# Nanobody design review: a SnoaL-like domain-containing protein

The target is a SnoaL-like domain-containing protein from Cyanobacteriota.

Target sequence: MSKIDLVKKAFELVEANNVDDYIKGFTEDAIYKISNLDPVIGPAAIKEFAAPIMDNFTSVTHDIKNMWEQGDIVFAEMIVVYNRKDGKSFDIPALDIIEFEGDKVKKLQSFIDVSPIFA

Starting nanobody, numbered sequentially along the chain: QVQLVESGGGLVRPGGSLRLSCAASGSIHVILVMGWYRQAPGKQRELVARIRGIIVTDYADSVKGRFTISRDNAKNAVYLQMNSLKPEDTAVYYCNARIYSRSIRDYWGQGTQVTVSS

Modelled complex:
């Protein structure tokens, strides 16, 4: 399975709101870096960060525009579509840079402005 | 450093209303969960109401239909509108938040007394 395929599978887990299986794809010391926030370290912290937020959406989908694989690094350019449970919708441009150690994510850095989903 | 400041407690008669406020201040990146717990004398602290993430709410069964939690995201504040108050609602009410700043941590306010008595 290519690293691009692993990233697509990870996006499908997010879209299914399957946080428990999603975090299994990270190394124990994985770095989860969103925009200007300090990094979140490790699968347990990633779940504690993500789960309460994800519960607010009826769907989150990744409209993938381009993907590239260079060695152990995947780049994913996309529009992330957030449909919030109060009926508001947000289309947000994003670039993920994802570094693998074997078949697990060692670092995910997301260049995304999520501030609108909190309004 | 994050501080939670509660206000709005007091003495009311049964059937009355109160509105509690809690504001978070300090180095806040993301508020993950925010809400209210209460503790009556001799009892364990129990969840009253909370907002998880942005808009998802949980209520204790004993307060459903009487209490309403709301949030002002711009002010990092949460409010508890308490209607149809009963003597069994008498407790110290604590604001609680799980906040990401440099790490994910739980914070508690100092509490505000609510007394429902004739």
């Amino acid at each position: 399975m290519s690293k691009i395929d692993l990233v697509k599978k990870a996006f499908e887990l997010v879209e299914a709101n399957n946080v428990d299986d999603y975090i299994k794809g990270f190394t124990e010391d994985a770095i989860y870096k969103i925009s200007n926030l300090d990094p979140v370290i490790g699968p347990a912290a990633i779940k504690e960060f993500a789960a309460p937020i994800m519960d607010n959406f009826t769907s989150v989908t990744h409209d993938i525009k381009n993907m590239w694989e260079q060695g152990d690094i995947v780049f994913a350019e996309m529009i992330v579509v957030y449909n919030r449970k109060d009926g508001k919708s947000f289309d947000i441009p994003a670039l993920d840079i994802i570094e693998f150690e074997g078949d697990k994510v060692k670092k995910l850095q997301s260049f995304i402005d999520v501030s609108p989903i909190f309004a | 450093q994050v501080q939670l400041v509660e206000s709005g407690g007091g003495l009311v008669r049964p059937g009355g209303s109160l509105r509690l406020s809690c504001a978070a201040s300090g180095s806040i990146h993301v508020i993950l969960v925010m809400g209210w717990y209460r503790q009556a004398p001799g009892k364990q602290r129990e969840l009253v109401a909370r907002i998880r993430g942005i808009i998802v709410t949980d209520y204790a069964d004993s307060v459903k239909g009487r209490f309403t939690i709301s949030r002002d995201n711009a002010k990092n504040a949460v409010y508890l509108q308490m209607n149809s108050l009963k003597p069994e609602d008498t407790a110290v009410y604590y604001c609680n938040a799980r906040i990401y700043s440099r790490s994910i941590r739980d914070y508690w306010g100092q509490g505000t007394q609510v007394t429902v008595s004739s």

All structures and changes in binding described here are computed predictions, not laboratory measurements.

## CDR3 and CDR1 around the target's Phe49 and Pro52

The first variant changes tyrosine 100 to leucine in CDR3, and predicted affinity is higher. Tyr100 lies against the target's Asp38, Val40 and Phe49 and hydrogen-bonds to the backbone of Asp38 and Pro39. Leucine gives up those bonds, keeps Val40 and Phe49, and adds Leu37, suggesting that a compact nonpolar side chain suits this greasy patch. This becomes the working design.

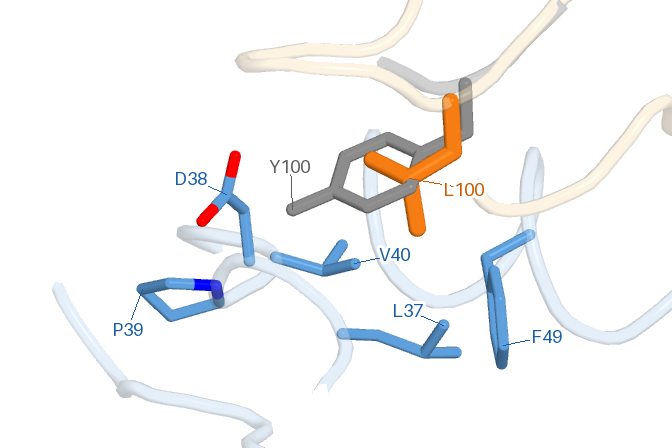
Tyrosine 100 to leucine, with the old side chain in gray, the new one in orange and the target's Leu37, Asp38, Pro39, Val40 and Phe49 in blue. The close-ups each come from a single predicted structure, whose polar contacts are dashed; only those that persist from model to model count as bonds in the text.

Mutating valine 33 to tyrosine in CDR1 puts the design far ahead in the prediction. Valine only grazes the target's Pro52, whereas tyrosine rests against it, a pairing common between aromatic rings and proline. The binder's Leu32 and Arg52 also close in on that proline, so the surrounding interface seems to tighten. Tyr33 is carried forward.

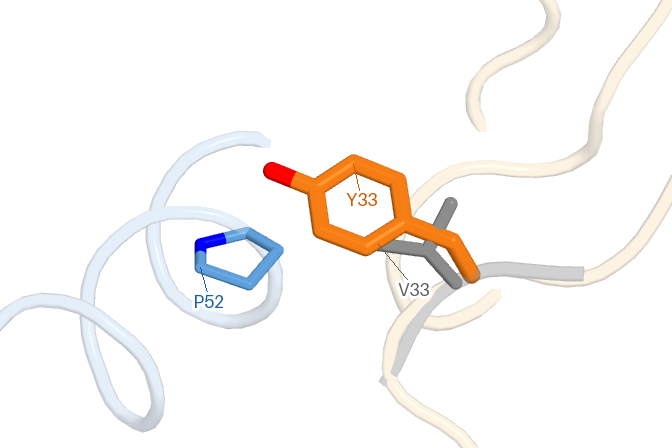
Valine 33 to tyrosine, beside the target's Pro52.

With tyrosine 33 to histidine, predicted affinity is much lower. Histidine makes no lasting contact, and the binder's Arg52 loses its packing with the target's Pro52 and Asp55. The smaller, more polar ring is probably a poor cover for the proline, so tyrosine stays.

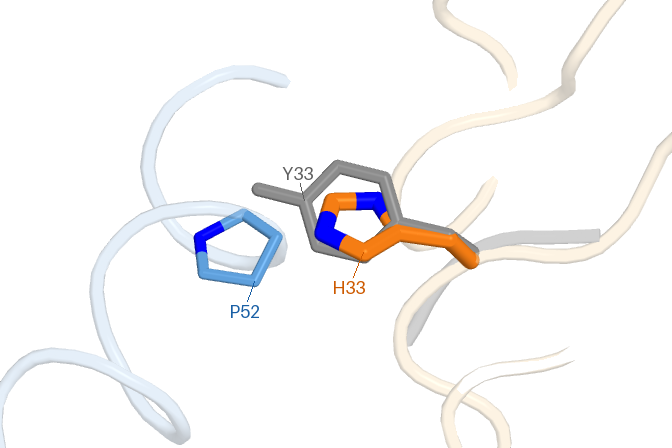
Tyrosine 33 to histidine, with the target's Pro52.

Next, leucine 32 to arginine in CDR1 comes out far behind in the prediction. Leucine sits among the target's Phe49, Pro52 and Ile53. With arginine the nanobody adopts a different pose, forming a salt bridge to the target's Asp91. The original nonpolar site likely cannot accommodate the charge.

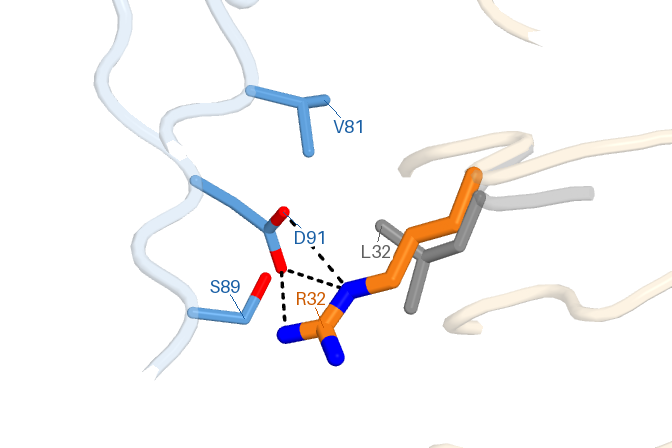
Leucine 32 to arginine, with the old binder laid onto the new pose near the target's Val81, Ser89 and Asp91.

Predicted affinity is also much lower for isoleucine 104 to histidine in CDR3. Isoleucine leans on the target's Glu48 and Phe49, but histidine holds no steady contact, and the binder's His29 slips from the target's Leu37. Losing nonpolar cover over Phe49 is a plausible cause, and Ile104 remains.

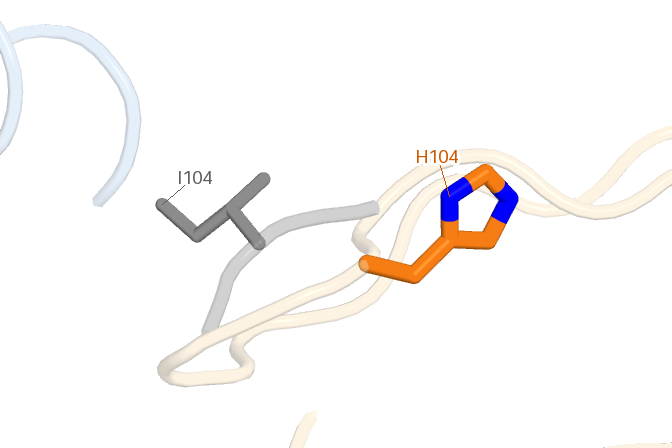
Isoleucine 104 to histidine, with the old binder laid onto the new pose and no target residue near enough to draw.

## The target's Asp38 and Arg84 loops and the surface between them

One variant pairs histidine 29 to aspartate in CDR1 with isoleucine 55 to valine in CDR2, and it comes out ahead in the prediction. Asp29 keeps histidine's contacts with the target's Leu37 and Asp38, including a hydrogen bond to the Asp38 backbone, despite bringing like charges together. Val55 keeps the backbone bond to the target's Asn56 and touches Arg84 and Asp86, but no longer Lys85.

Elsewhere, the binder's Arg102 gains a backbone hydrogen bond to the target's Asp38, and framework Arg71 bonds to the backbone of the target's Ala119 while approaching the like-charged Arg84. These new bonds may account for the gain, though neither mutation can be credited alone. Both enter the working design.

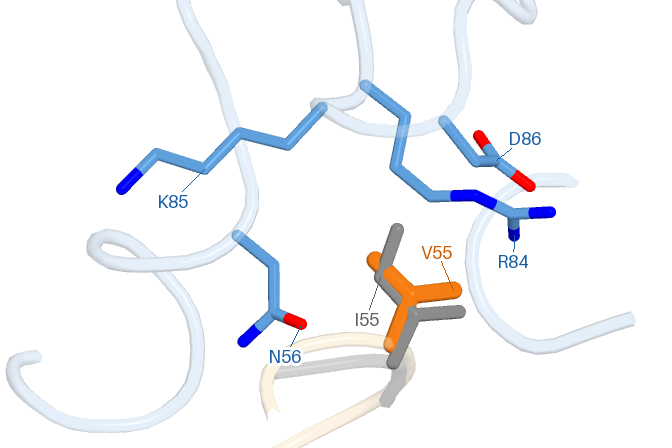
Isoleucine 55 to valine, with the target's Asn56, Arg84, Lys85 and Asp86.

Combining serine 101 to glycine with isoleucine 104 to leucine in CDR3 gives much lower predicted affinity. Position 101 only brushes the target's Asp38 either way, and leucine still meets Glu48 and Phe49, but the binder's Arg102 loses its backbone bond to Asp38. Glycine's flexibility or leucine's different branching could unsettle the loop; this variant cannot distinguish them.

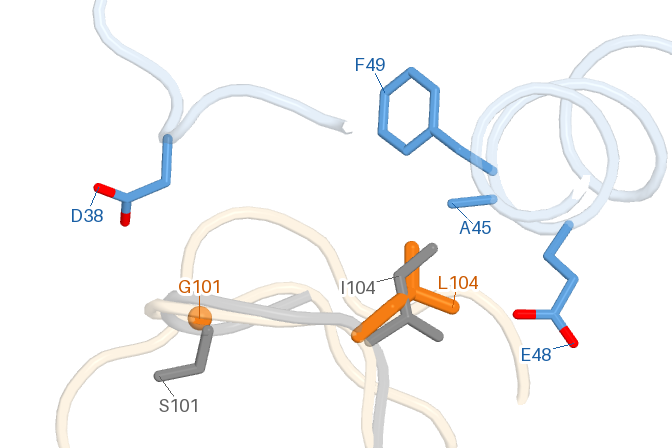
Serine 101 to glycine and isoleucine 104 to leucine, with the target's Asp38, Ala45, Glu48 and Phe49.

The mutation of leucine 32 to histidine leaves the design far behind in the prediction. Histidine keeps the target's Phe49, Pro52 and Ile53 as neighbors and even hydrogen-bonds to the Phe49 backbone, while the binder's Val30, Arg52 and Leu100 each lose some packing. Together with the arginine result, this suggests that polarity is costly here, so Leu32 stays.

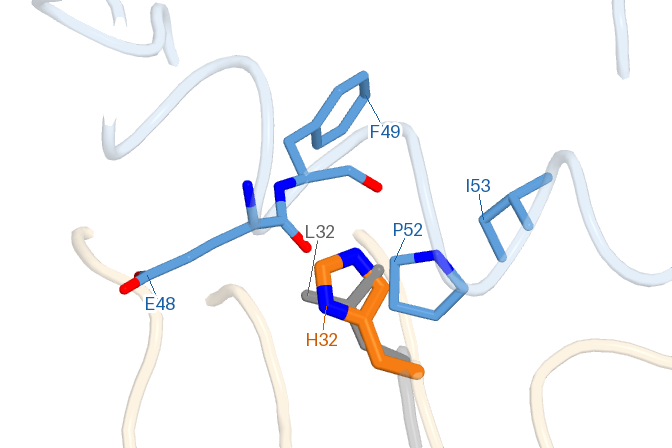
Leucine 32 to histidine, among the target's Glu48, Phe49, Pro52 and Ile53.

For valine 55 to tyrosine together with serine 101 to arginine, predicted affinity is lower. Tyr55 adds packing with the target's Asn56 and Lys85 and hydrogen bonds to the backbone of Lys85 and Asp86, while Arg101, like serine, hardly reaches Asp38. However, the binder's Val30, Arg52 and Ile54 part from the target's Phe49, Pro52 and Arg84, respectively. Those losses may outweigh the additions, and neither mutation is kept.

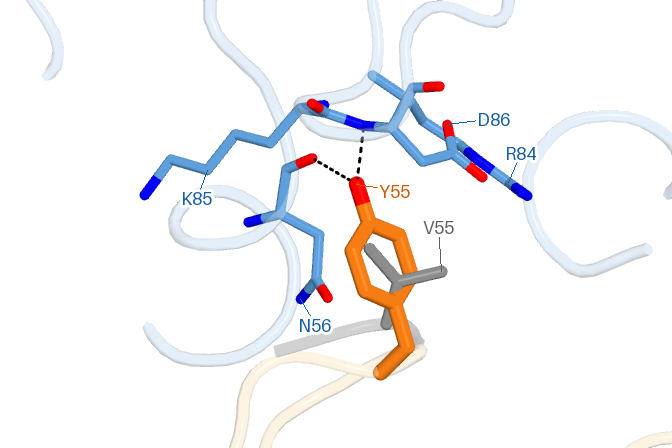
Valine 55 to tyrosine, with the target's Asn56, Arg84, Lys85 and Asp86.

## CDR2 around the target's Asn56, and the flanking contacts

A variant carrying isoleucine 54 to leucine in CDR2 and leucine 100 to phenylalanine in CDR3 falls far behind in the prediction. Leu54 keeps isoleucine's contacts with the target's Asn56, Phe57, Arg84 and Phe118, and Phe100 adds Asp38 to Val40 and Phe49. The binder's Arg52 leaves the target's Pro52, and its Arg71 loses the bond to Ala119. Either change of shape might shift the fit, so the cause remains open.

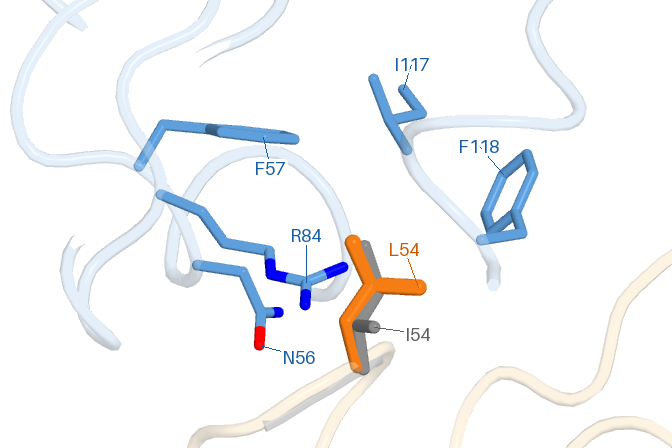
Isoleucine 54 to leucine, with the target's Asn56, Phe57, Arg84, Ile117 and Phe118.

On its own, isoleucine 54 to phenylalanine lowers predicted affinity. The ring keeps the target's Asn56, Phe57 and Phe118 but trades Arg84 for Ile53. The binder's Val30 and Arg52 also lose the target's Phe49 and Pro52, as though the extra bulk nudges the nanobody out of place.

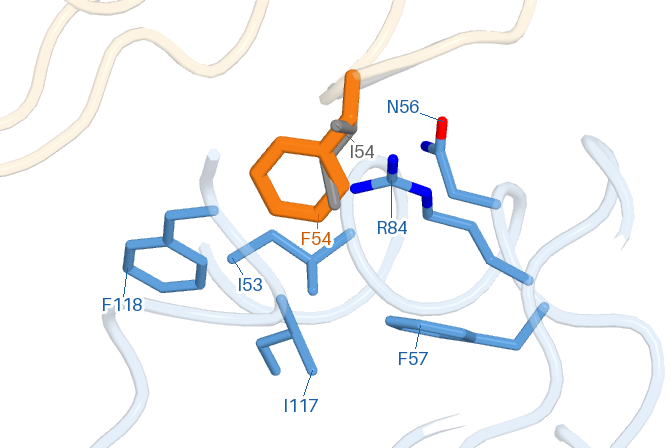
Isoleucine 54 to phenylalanine, among the target's Ile53, Asn56, Phe57, Arg84, Ile117 and Phe118.

In CDR1, aspartate 29 to proline makes predicted affinity much lower. Aspartate touches the target's Leu37 and Asp38 and bonds to the Asp38 backbone, whereas proline only skims Leu37, and the neighboring Val30 loses the target's Phe49. Histidine and aspartate both make that hydrogen bond, which may matter more than charge, although proline could also distort the loop.

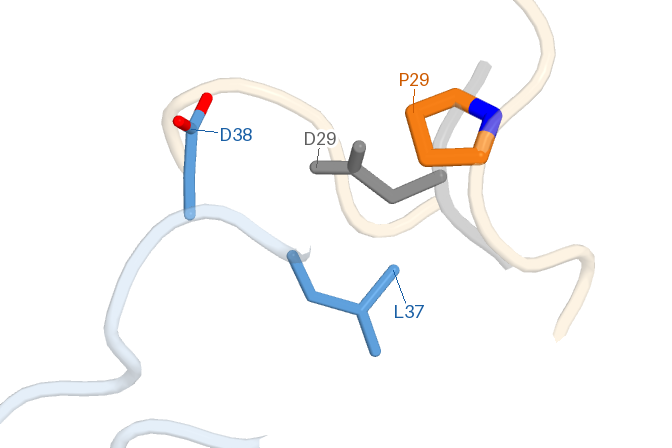
Aspartate 29 to proline, beside the target's Leu37 and Asp38.

Changing isoleucine 54 to tryptophan comes out far behind in the prediction. The variant has no reliably modelled placement on the target, so its contacts cannot be interpreted. Tryptophan may simply be too large for the space isoleucine fills.

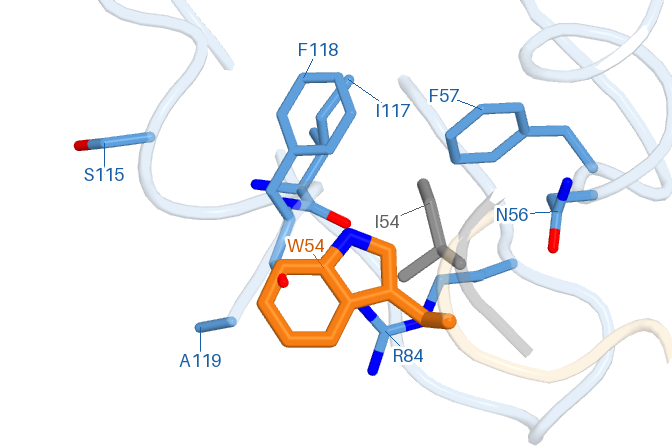
Isoleucine 54 to tryptophan, laid onto the earlier design's pose near the target's Asn56, Phe57, Arg84, Ser115, Ile117, Phe118 and Ala119.

Predicted affinity is much lower with isoleucine 54 to proline. Proline still touches the target's Asn56 and Phe118 but loses Phe57, Arg84 and the backbone hydrogen bond to Asn56. It has no amide hydrogen to donate and restricts the backbone, either of which could explain the missing bond.

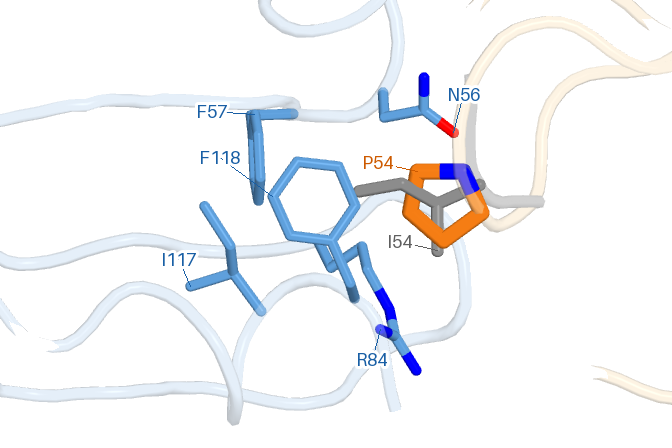
Isoleucine 54 to proline, with the target's Asn56, Phe57, Arg84, Ile117 and Phe118.

With isoleucine 54 to valine, the design comes out behind in the prediction. The backbone bond to the target's Asn56 survives, but the shorter side chain meets only Phe118. Valine appears to underfill the site, with the retained bond perhaps making it less costly than proline.

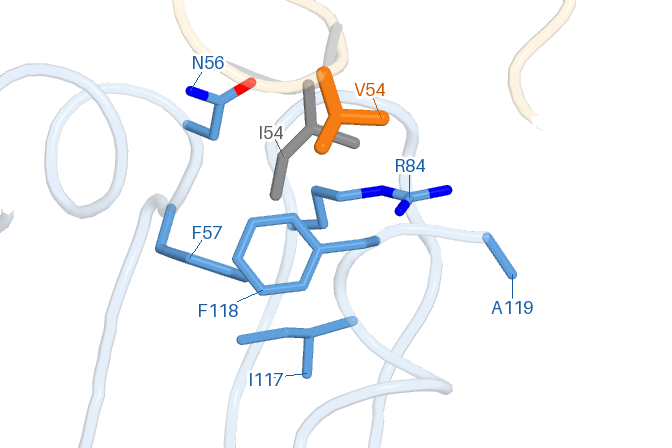
Isoleucine 54 to valine, with the target's Asn56, Phe57, Arg84, Ile117, Phe118 and Ala119.

Mutating arginine 52 to methionine in CDR2 yields much lower predicted affinity. Methionine preserves the backbone bond to the target's Asn56 but loses the salt bridge to Asp55 and the contact with Pro52. The binder's Arg71 and Arg102 also lose their bonds to the target's Ala119 and Asp38, suggesting that the charge pair helps position the whole nanobody.

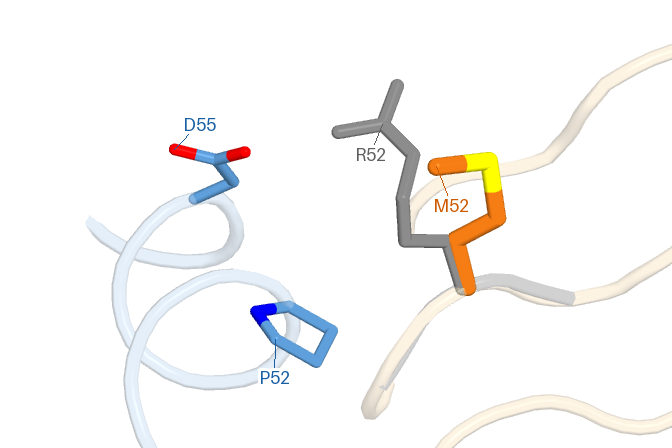
Arginine 52 to methionine, with the target's Pro52 and Asp55.

For isoleucine 54 to methionine, predicted affinity is lower. Methionine reproduces isoleucine's contacts, so these do not explain the result. The binder's Arg52 and Arg71 lose the target's Pro52 and Ala119, and a flexible, unbranched side chain may brace CDR2 less well. The working design keeps Ile54.

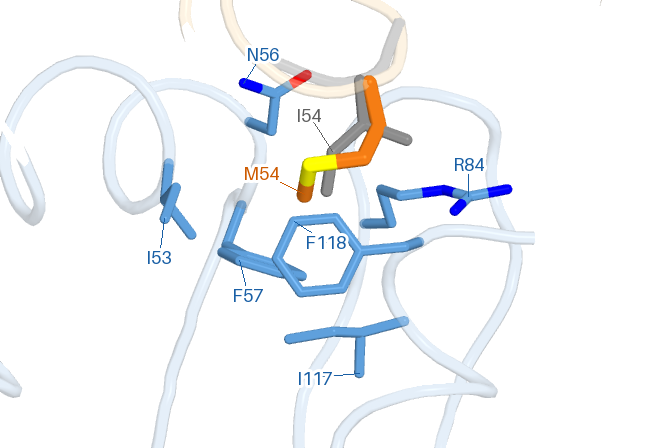
Isoleucine 54 to methionine, among the target's Ile53, Asn56, Phe57, Arg84, Ile117 and Phe118.

## The interface as a whole

The best design carries tyrosine 100 to leucine, valine 33 to tyrosine, histidine 29 to aspartate and isoleucine 55 to valine. Its predicted affinity is much higher than that of the starting nanobody, and its interface is modelled with confidence.

Final sequence: QVQLVESGGGLVRPGGSLRLSCAASGSIDVILYMGWYRQAPGKQRELVARIRGIVVTDYADSVKGRFTISRDNAKNAVYLQMNSLKPEDTAVYYCNARILSRSIRDYWGQGTQVTVSS

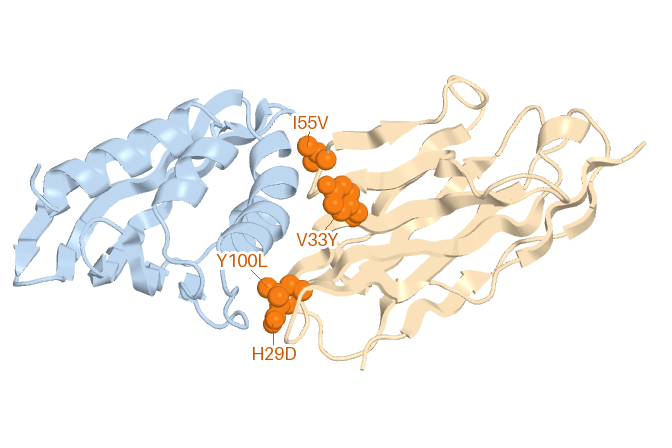
The final complex, with the target in pale blue, the binder in pale orange and side chains that differ from the start as orange spheres.

The predictions favor aliphatic side chains around the target's Phe49, supplied by the binder's Val30, Leu32, Leu100 and Ile104. Over the target's Pro52 they favor tyrosine at binder position 33, which brings the largest modelled gain.

In CDR2, they favor Arg52 paired with the target's Asp55, and backbone hydrogen bonds from binder positions 52, 54, 55 and 56 to the target's Asn56. Position 54 seems to need a medium-sized, branched, nonpolar side chain against the target's Phe57, Arg84 and Phe118, and isoleucine beats every single replacement tried. At the edges, the favored design bonds to the target's backbone, at Asp38 through Asp29 and Arg102 and at the C-terminus through framework Arg71 and Asn73.

The predictions argue against histidine at binder positions 32, 33 and 104, arginine at 32, proline at 29 or 54, larger rings at 54 and methionine in place of Arg52. They also caution against judging a mutation by the contacts it adds, since local gains often come with losses elsewhere in the interface.